User: The target is a bacterial ChrR-like cupin domain-containing protein.

Target sequence: MLFESINTGCLDGNDTPWMPFAPYSNDVMVKYFKIDPVRGETITLLKAPAGMEMPRHHHTGTVIVYTVQGSWRYKEHDWVAHAGSVVYETASTRHTPQSAYAEGPDIITFNIVAGELLYLDDKDNIIAVENWKTSMDRYLNYCKAHGIRPKDLSTFEG

Starting binder: SRRERFEKIAERVLALVKKYAKEGADTEEDYAALAADIKKVFKEEGFVAIGVTDEGLVNYAELLLKIYAAGYSDEDILMRLVYFLRRVGYFR

Co-folded model of the target and the binder:
């Protein structure tokens, strides 16, 4: 099932689906390129409408974000990430991401995420855990529901 | 080996988590104290943590206490610790 073929690969993003970031949002979409259970690493595109804010969360590992389109920020920092920017998040940060502007194009980011994402309540208690397993389940469930043959995203199947 | 060095740090950190949990640690001050002890373990073991800030380590200390209190097994916590360490640093 996992790691059936390990190769240098090229995955065309048009060959993989956008799917709702269920159960958290029907408006925020995610596209998976790699879901690595050994390293706990995911490679994704995220797409969100302008004017949106995502819940506060704790990333356990490091995160790299390249902004393809739109502008966004974290409430906890003074900078704004515009298209063409690279954000490096040190491990174990807590952030509330939001659109930089009330209106505009969809925000599209390319993300390399190490470890888990933990959604937090107002007292910073953990209320939901996102990891490679939850990502794989979301991907496989979406493919099944839509008649799409799933790729082996643990090996970066192209 | 390098794997054994990561595992040694992970075991030492888990022992600290258990100690703090037994003492009822649940305040920001407790999390900062645990983070300081973890940082001491890094120094003693020659581990250089360039991928995590001091604030991040306090957040991580809180996470470790919370997942331990939630009943995560030692093996599960150790696995998470090794993944974290491989991501945030290296040995001199």
């Amino acid at each position: 099932m996992l790691f059936e073929s390990i190769n240098t690969g090229c995955l065309d993003g048009n060959d993989t689906p956008w799917m709702p970031f269920a159960p958290y949002s029907n408006d925020v979409m995610v596209k998976y390129f790699k879901i690595d259970p050994v390293r706990g690493e995911t490679i994704t595109l995220l797409k969100a409408p302008a004017g949106m804010e995502m819940p506060r969360h704790h990333h356990t590992g490091t995160v790299i974000v390249y902004t393809v389109q739109g502008s966004w920020r974290y409430k906890e920092h003074d900078w704004v990430a515009h298209a063409g920017s690279v954000v490096y998040e040190t491990a174990s940060t807590r952030h509330t991401p939001q659109s930089a502007y009330a209106e505009g194009p969809d925000i599209i980011t390319f993300n390399i995420v190490a470890g888990e994402l933990l959604y937090l309540d107002d007292k910073d208690n953990i209320i939901a855990v996102e990891n490679w397993k939850t990502s794989m389940d979301r991907y496989l469930n979406y493919c099944k529901a839509h008649g799409i043959r799933p790729k082996d995203l643990s090996t970066f199947e192209g | 080996s390098r794997r054994e060095r990561f595992e040694k740090i992970a075991e030492r950190v888990l022992a600290l988590v258990k100690k703090y949990a037994k003492e009822g640690a649940d305040t920001e001050e407790d999390y900062a104290a645990l983070a300081a002890d973890i940082k001491k373990v890094f120094k003693e073991e020659g581990f250089v943590a360039i991928g995590v800030t001091d604030e991040g380590l306090v957040n991580y200390a809180e996470l470790l206490l919370k997942i331990y209190a939630a009943g995560y097994s030692d093996e599960d916590i150790l696995m998470r610790l090794v993944y974290f360490l491989r991501r945030v640093g290296y040995f001199r």

All structures and binding changes discussed here are computed predictions, not laboratory observations.

The first candidate is G56A. In the binder's third helix, G56 hydrogen-bonds through its backbone to target S92. Is this replacement likely to harm binding?

Expert: Yes, it is likely harmful, so the start remains the running best. No reliable bound arrangement emerges, which may mean there is little room here even for a methyl group.

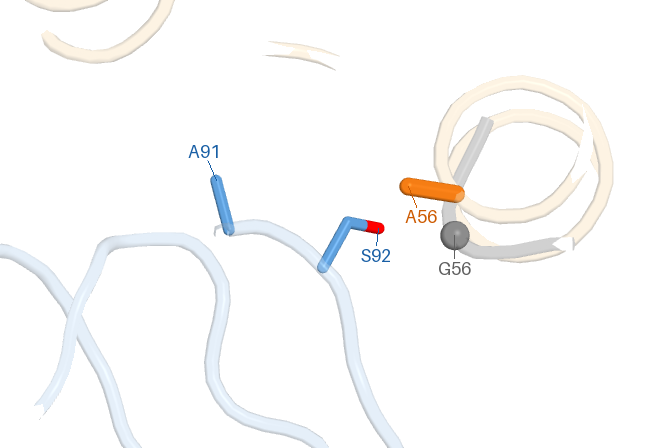
G56A near target A91 and S92, with the old residue in gray, the new one in orange and target residues in blue. The close-ups each come from a single predicted structure, whose polar contacts are dashed; the text goes by what most predictions agree on, which may be fewer bonds.

User: Should G56S, at the same spot beside target S92, go into the affinity-maturation round?

Expert: No, it is predicted to undermine binding, and the binder's placement is again uncertain. Since both small side chains fare worse, the close approach to S92 probably depends on glycine.

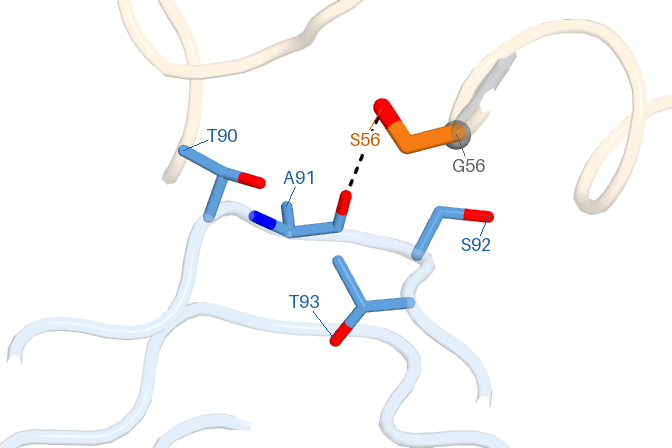
G56S with target T90, A91, S92 and T93.

User: Binder loop residue G51 makes a backbone-to-backbone hydrogen bond with target A91. True or false: with G51Q, predicted binding falls below that of the running best.

Expert: False; predicted binding improves, and this becomes the running best. Glutamine keeps the backbone bond and adds a hydrogen bond to target Y88, which plausibly explains the gain. Elsewhere, binder L63 gains contact with target I126, while binder F84 loses contact with target A91.

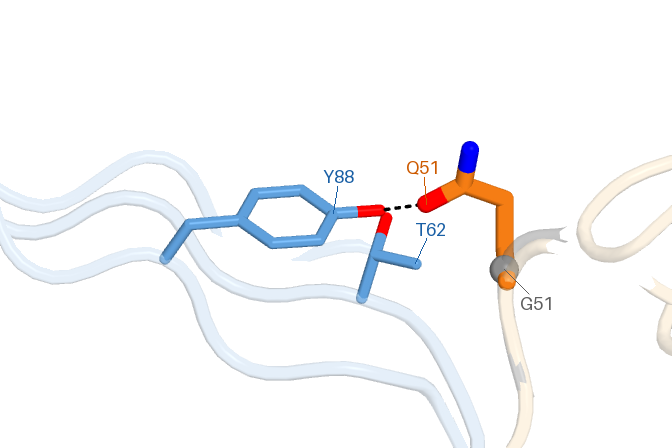
G51Q with target T62 and Y88.

User: N59, in the binder's third helix, hydrogen-bonds to the target's S92 backbone and rests against its R94. If we make N59E, do we expect to lose affinity?

Expert: Yes, predicted affinity falls, so N59 stays. Glutamate still lies against R94 but loses the hydrogen bond and forms no salt bridge. Its charge may be costly to shield from water without such a partnership.

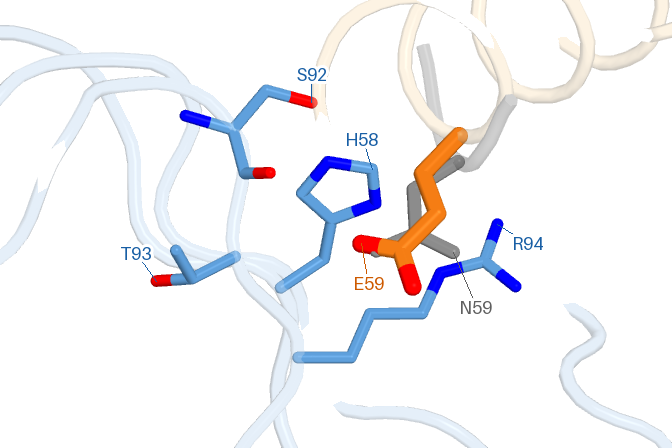
N59E with target H58, S92, T93 and R94.

User: Binder loop residue V52 sits against target A91. Is V52H likely to be harmful to binding?

Expert: Yes, likely very harmful, and valine stays. The binder cannot be placed with confidence, so no contacts explain the loss. Perhaps the larger, more polar ring does not fit where the loop meets the target.

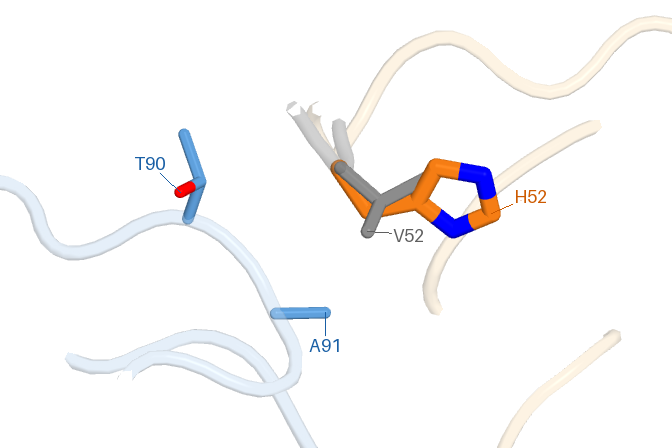
V52H with target T90 and A91.

User: The side chain of binder Y60, in the third helix, only grazes target H58 and S92. Binder R80, in the fourth, forms a salt bridge with target E116. Should Y60R+R80E go into affinity maturation?

Expert: No, the pair is predicted to weaken binding severely. R60 merely brushes target H58, T60 and S92, while E80 puts a negative charge beside E116. Trading attraction for repulsion is a plausible cause, though neither replacement is assessed alone.

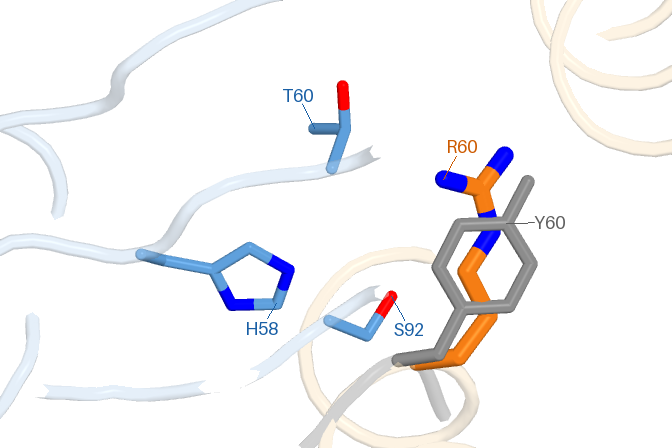
Y60R with target H58, T60 and S92.

User: L63, in the binder's third helix, nestles against target H58, L118 and I126, and binder R80 still pairs with target E116. True or false: L63Y+R80F is expected to bind less well than the running best.

Expert: False; it is expected to bind better, and both replacements carry forward. Y63 contacts target T60, E116 and L118 and hydrogen-bonds to E116, while F80 lies against E116. Binder Y60 and K66 also gain contact with target T60 and I126, respectively, and binder Y83 hydrogen-bonds to the target's P37 backbone. Better packing may outweigh the lost salt bridge, but the credit belongs to the pair.

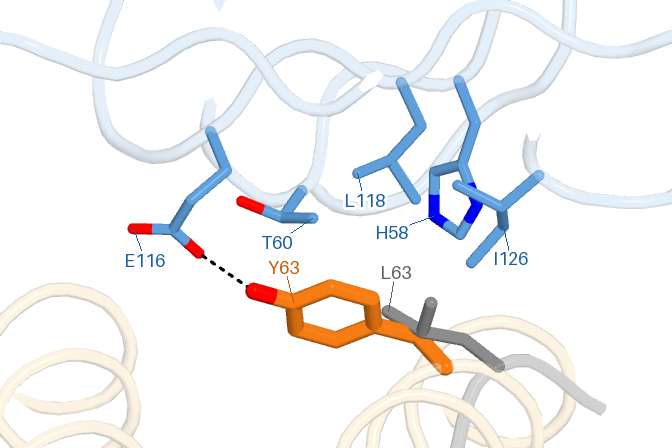
L63Y with target H58, T60, E116, L118 and I126.

User: R87, in the binder's fourth helix, forms a salt bridge with target E41 and touches target T62 and A114. If we make R87D, does predicted affinity drop?

Expert: No, predicted affinity rises sharply, giving a new running best. Aspartate loses the salt bridge but still touches T62 and A114, and hydrogen-bonds to both the backbone and side chain of T62. Binder Q51 now meets T62 too. A short hydrogen-bond acceptor seems to suit this site better than a long, flexible cation.

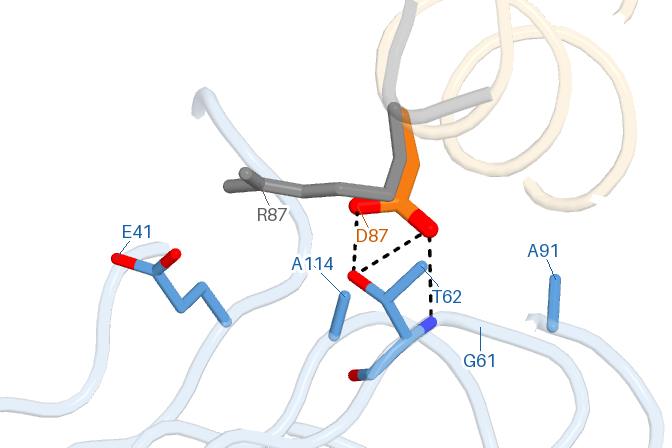
R87D with target E41, G61, T62, A91 and A114.

User: Binder Q51 now touches target T62 and hydrogen-bonds to target Y88 and A91. Is Q51F likely to hurt binding?

Expert: Yes, it likely hurts, so glutamine stays. Phenylalanine retains only the backbone bond to A91. With glycine also inferior, glutamine's advantage probably lies in its polar reach to Y88 rather than its bulk.

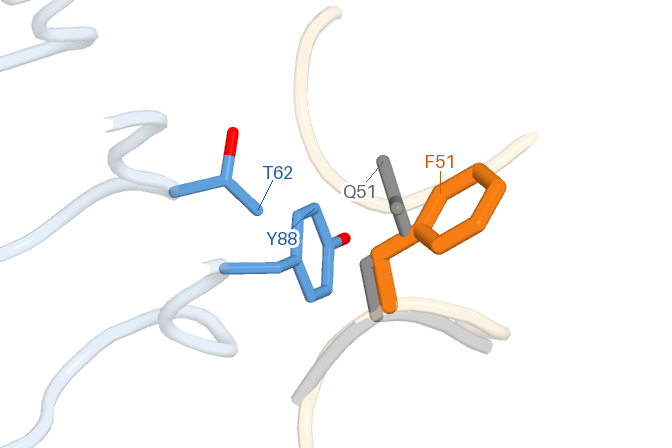
Q51F with target T62 and Y88.

User: Back at binder N59, which bonds to the target's S92 backbone and touches its R94, should N59I enter the maturation round?

Expert: It is optional; predicted binding is about the same, and the running best keeps N59. Isoleucine gives up the hydrogen bond but contacts target H58 and R94, while binder Y63 shifts its packing from target E116 to H58. Nonpolar contact may make up for the lost bond.

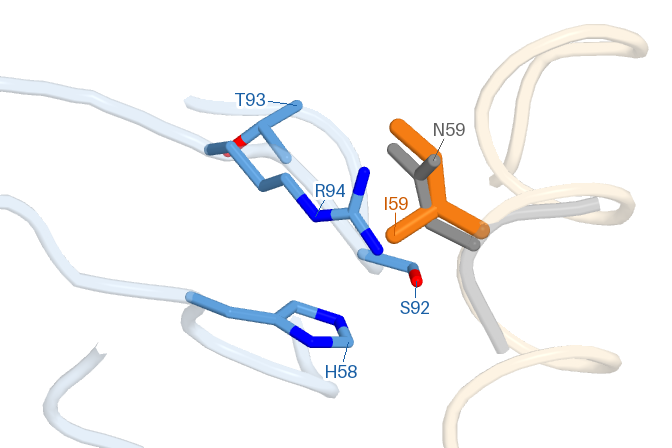
N59I with target H58, S92, T93 and R94.

User: Y83, in the binder's fourth helix, lies against target P37, R39, G40 and W132, hydrogen-bonding to W132 and the P37 backbone. True or false: Y83S is predicted to bind less well than the running best.

Expert: True, modelled binding weakens, and tyrosine stays. Serine offers just a hydrogen bond to the target's V38 backbone, and binder G56 and Y60 lose their hold on target S92. It is probably too small to stand in for the ring.

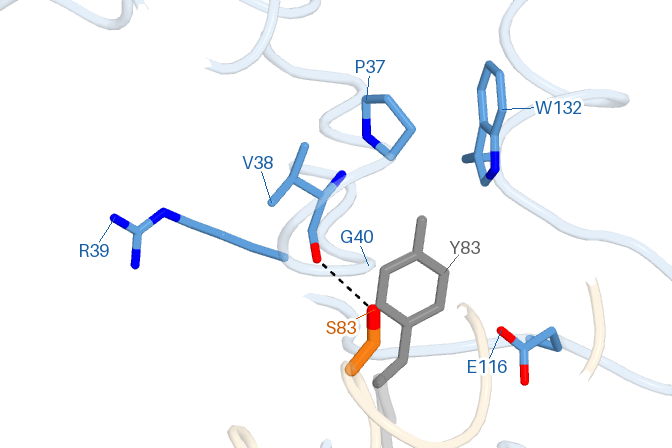
Y83S with target P37, V38, R39, G40, E116 and W132.

User: If we make N59M, again changing the binder's asparagine beside target S92 and R94, should we expect to lose affinity?

Expert: No, computed affinity is roughly kept, and the running best is unchanged. Methionine touches R94 without the S92 bond. That bond thus looks dispensable, which points to charge as the problem with N59E.

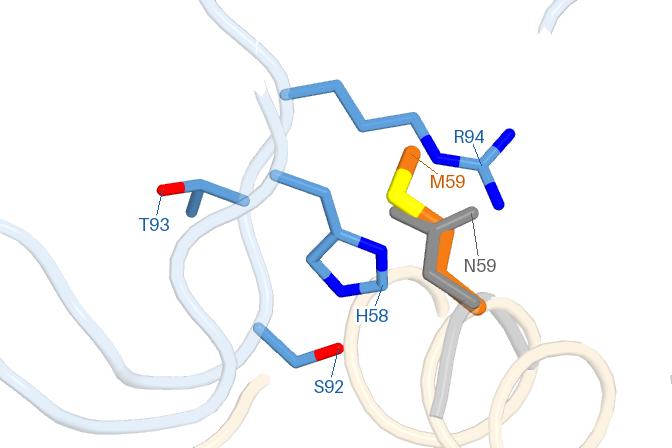
N59M with target H58, S92, T93 and R94.

User: Y83G removes the binder ring that meets target P37, R39, G40 and W132. Is it likely to be harmful?

Expert: Yes, it likely harms binding and is not kept. Glycine hardly reaches target V38 and R39, and binder Y60 loses its packing against target S92. As with serine, the missing ring is the probable cause.

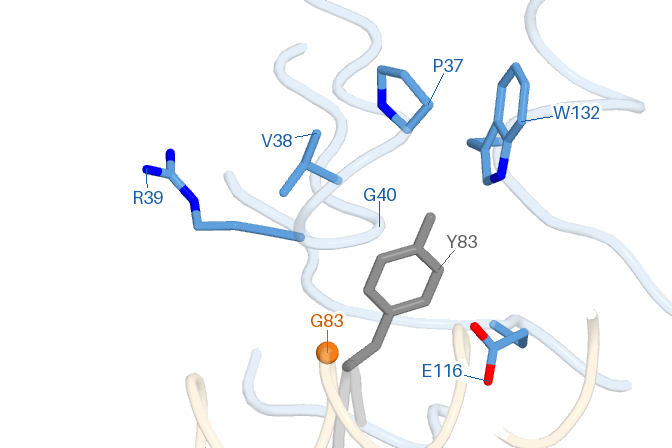
Y83G with target P37, V38, R39, G40, E116 and W132.

User: Binder Y63 contacts target T60, E116 and L118, with a hydrogen bond to E116. Does Y63F belong in the maturation round?

Expert: It is optional, as modelled binding hardly changes, and Y63 stays. Phenylalanine keeps the T60 and L118 contacts but loses those with E116, suggesting that the ring matters more than its hydroxyl.

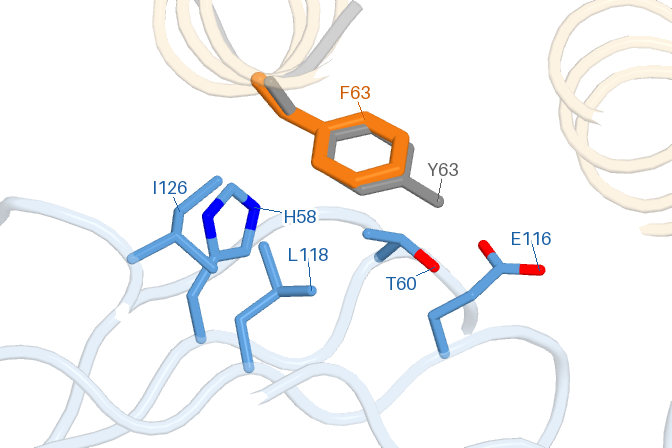
Y63F with target H58, T60, E116, L118 and I126.

User: K66, in the binder's third helix, hydrogen-bonds to the target's D124 backbone and touches its I126. True or false: K66E lowers predicted binding relative to the running best.

Expert: False; it is predicted to bind about as well, and K66 is retained. Glutamate loses the hydrogen bond but still touches I126, so neither that bond nor the positive charge appears essential.

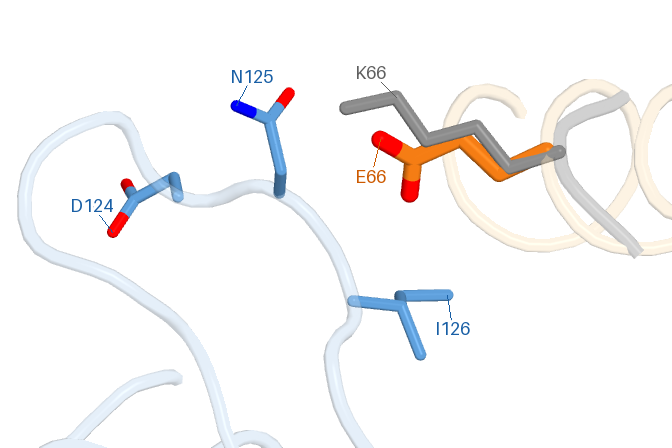
K66E with target D124, N125 and I126.

User: Which candidate is best overall?

Expert: The one carrying G51Q+L63Y+R80F+R87D. It is predicted to bind far better than the start, and its interface is modelled with confidence.

Its sequence: SRRERFEKIAERVLALVKKYAKEGADTEEDYAALAADIKKVFKEEGFVAIQVTDEGLVNYAEYLLKIYAAGYSDEDILMFLVYFLRDVGYFR

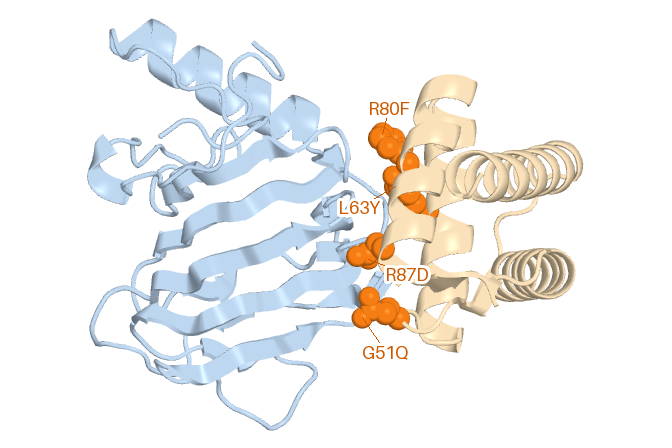
The whole final complex, with the target in pale blue, the binder in pale orange and the side chains changed by G51Q+L63Y+R80F+R87D as orange spheres.

User: What does this target want from a binder?

Expert: The predictions favor well-placed polar groups at binder positions 51 and 87: glutamine reaching target Y88, and aspartate hydrogen-bonding to target T62. They also favor keeping V52 and G56 where the binder approaches target A91 and S92, and Y83 against target P37 and W132. Aromatic rings at 63 and 80 are favored as a pair, near target T60, E116 and L118, with tyrosine or phenylalanine serving at 63. There is more freedom at 59, which accepts asparagine, isoleucine or methionine, and at 66, which accepts lysine or glutamate.

The predictions argue against adding even a small side chain at 56, placing histidine at 52, phenylalanine at 51 or glutamate at 59, shrinking Y83, and combining arginine at 60 with a glutamate at 80 that faces target E116.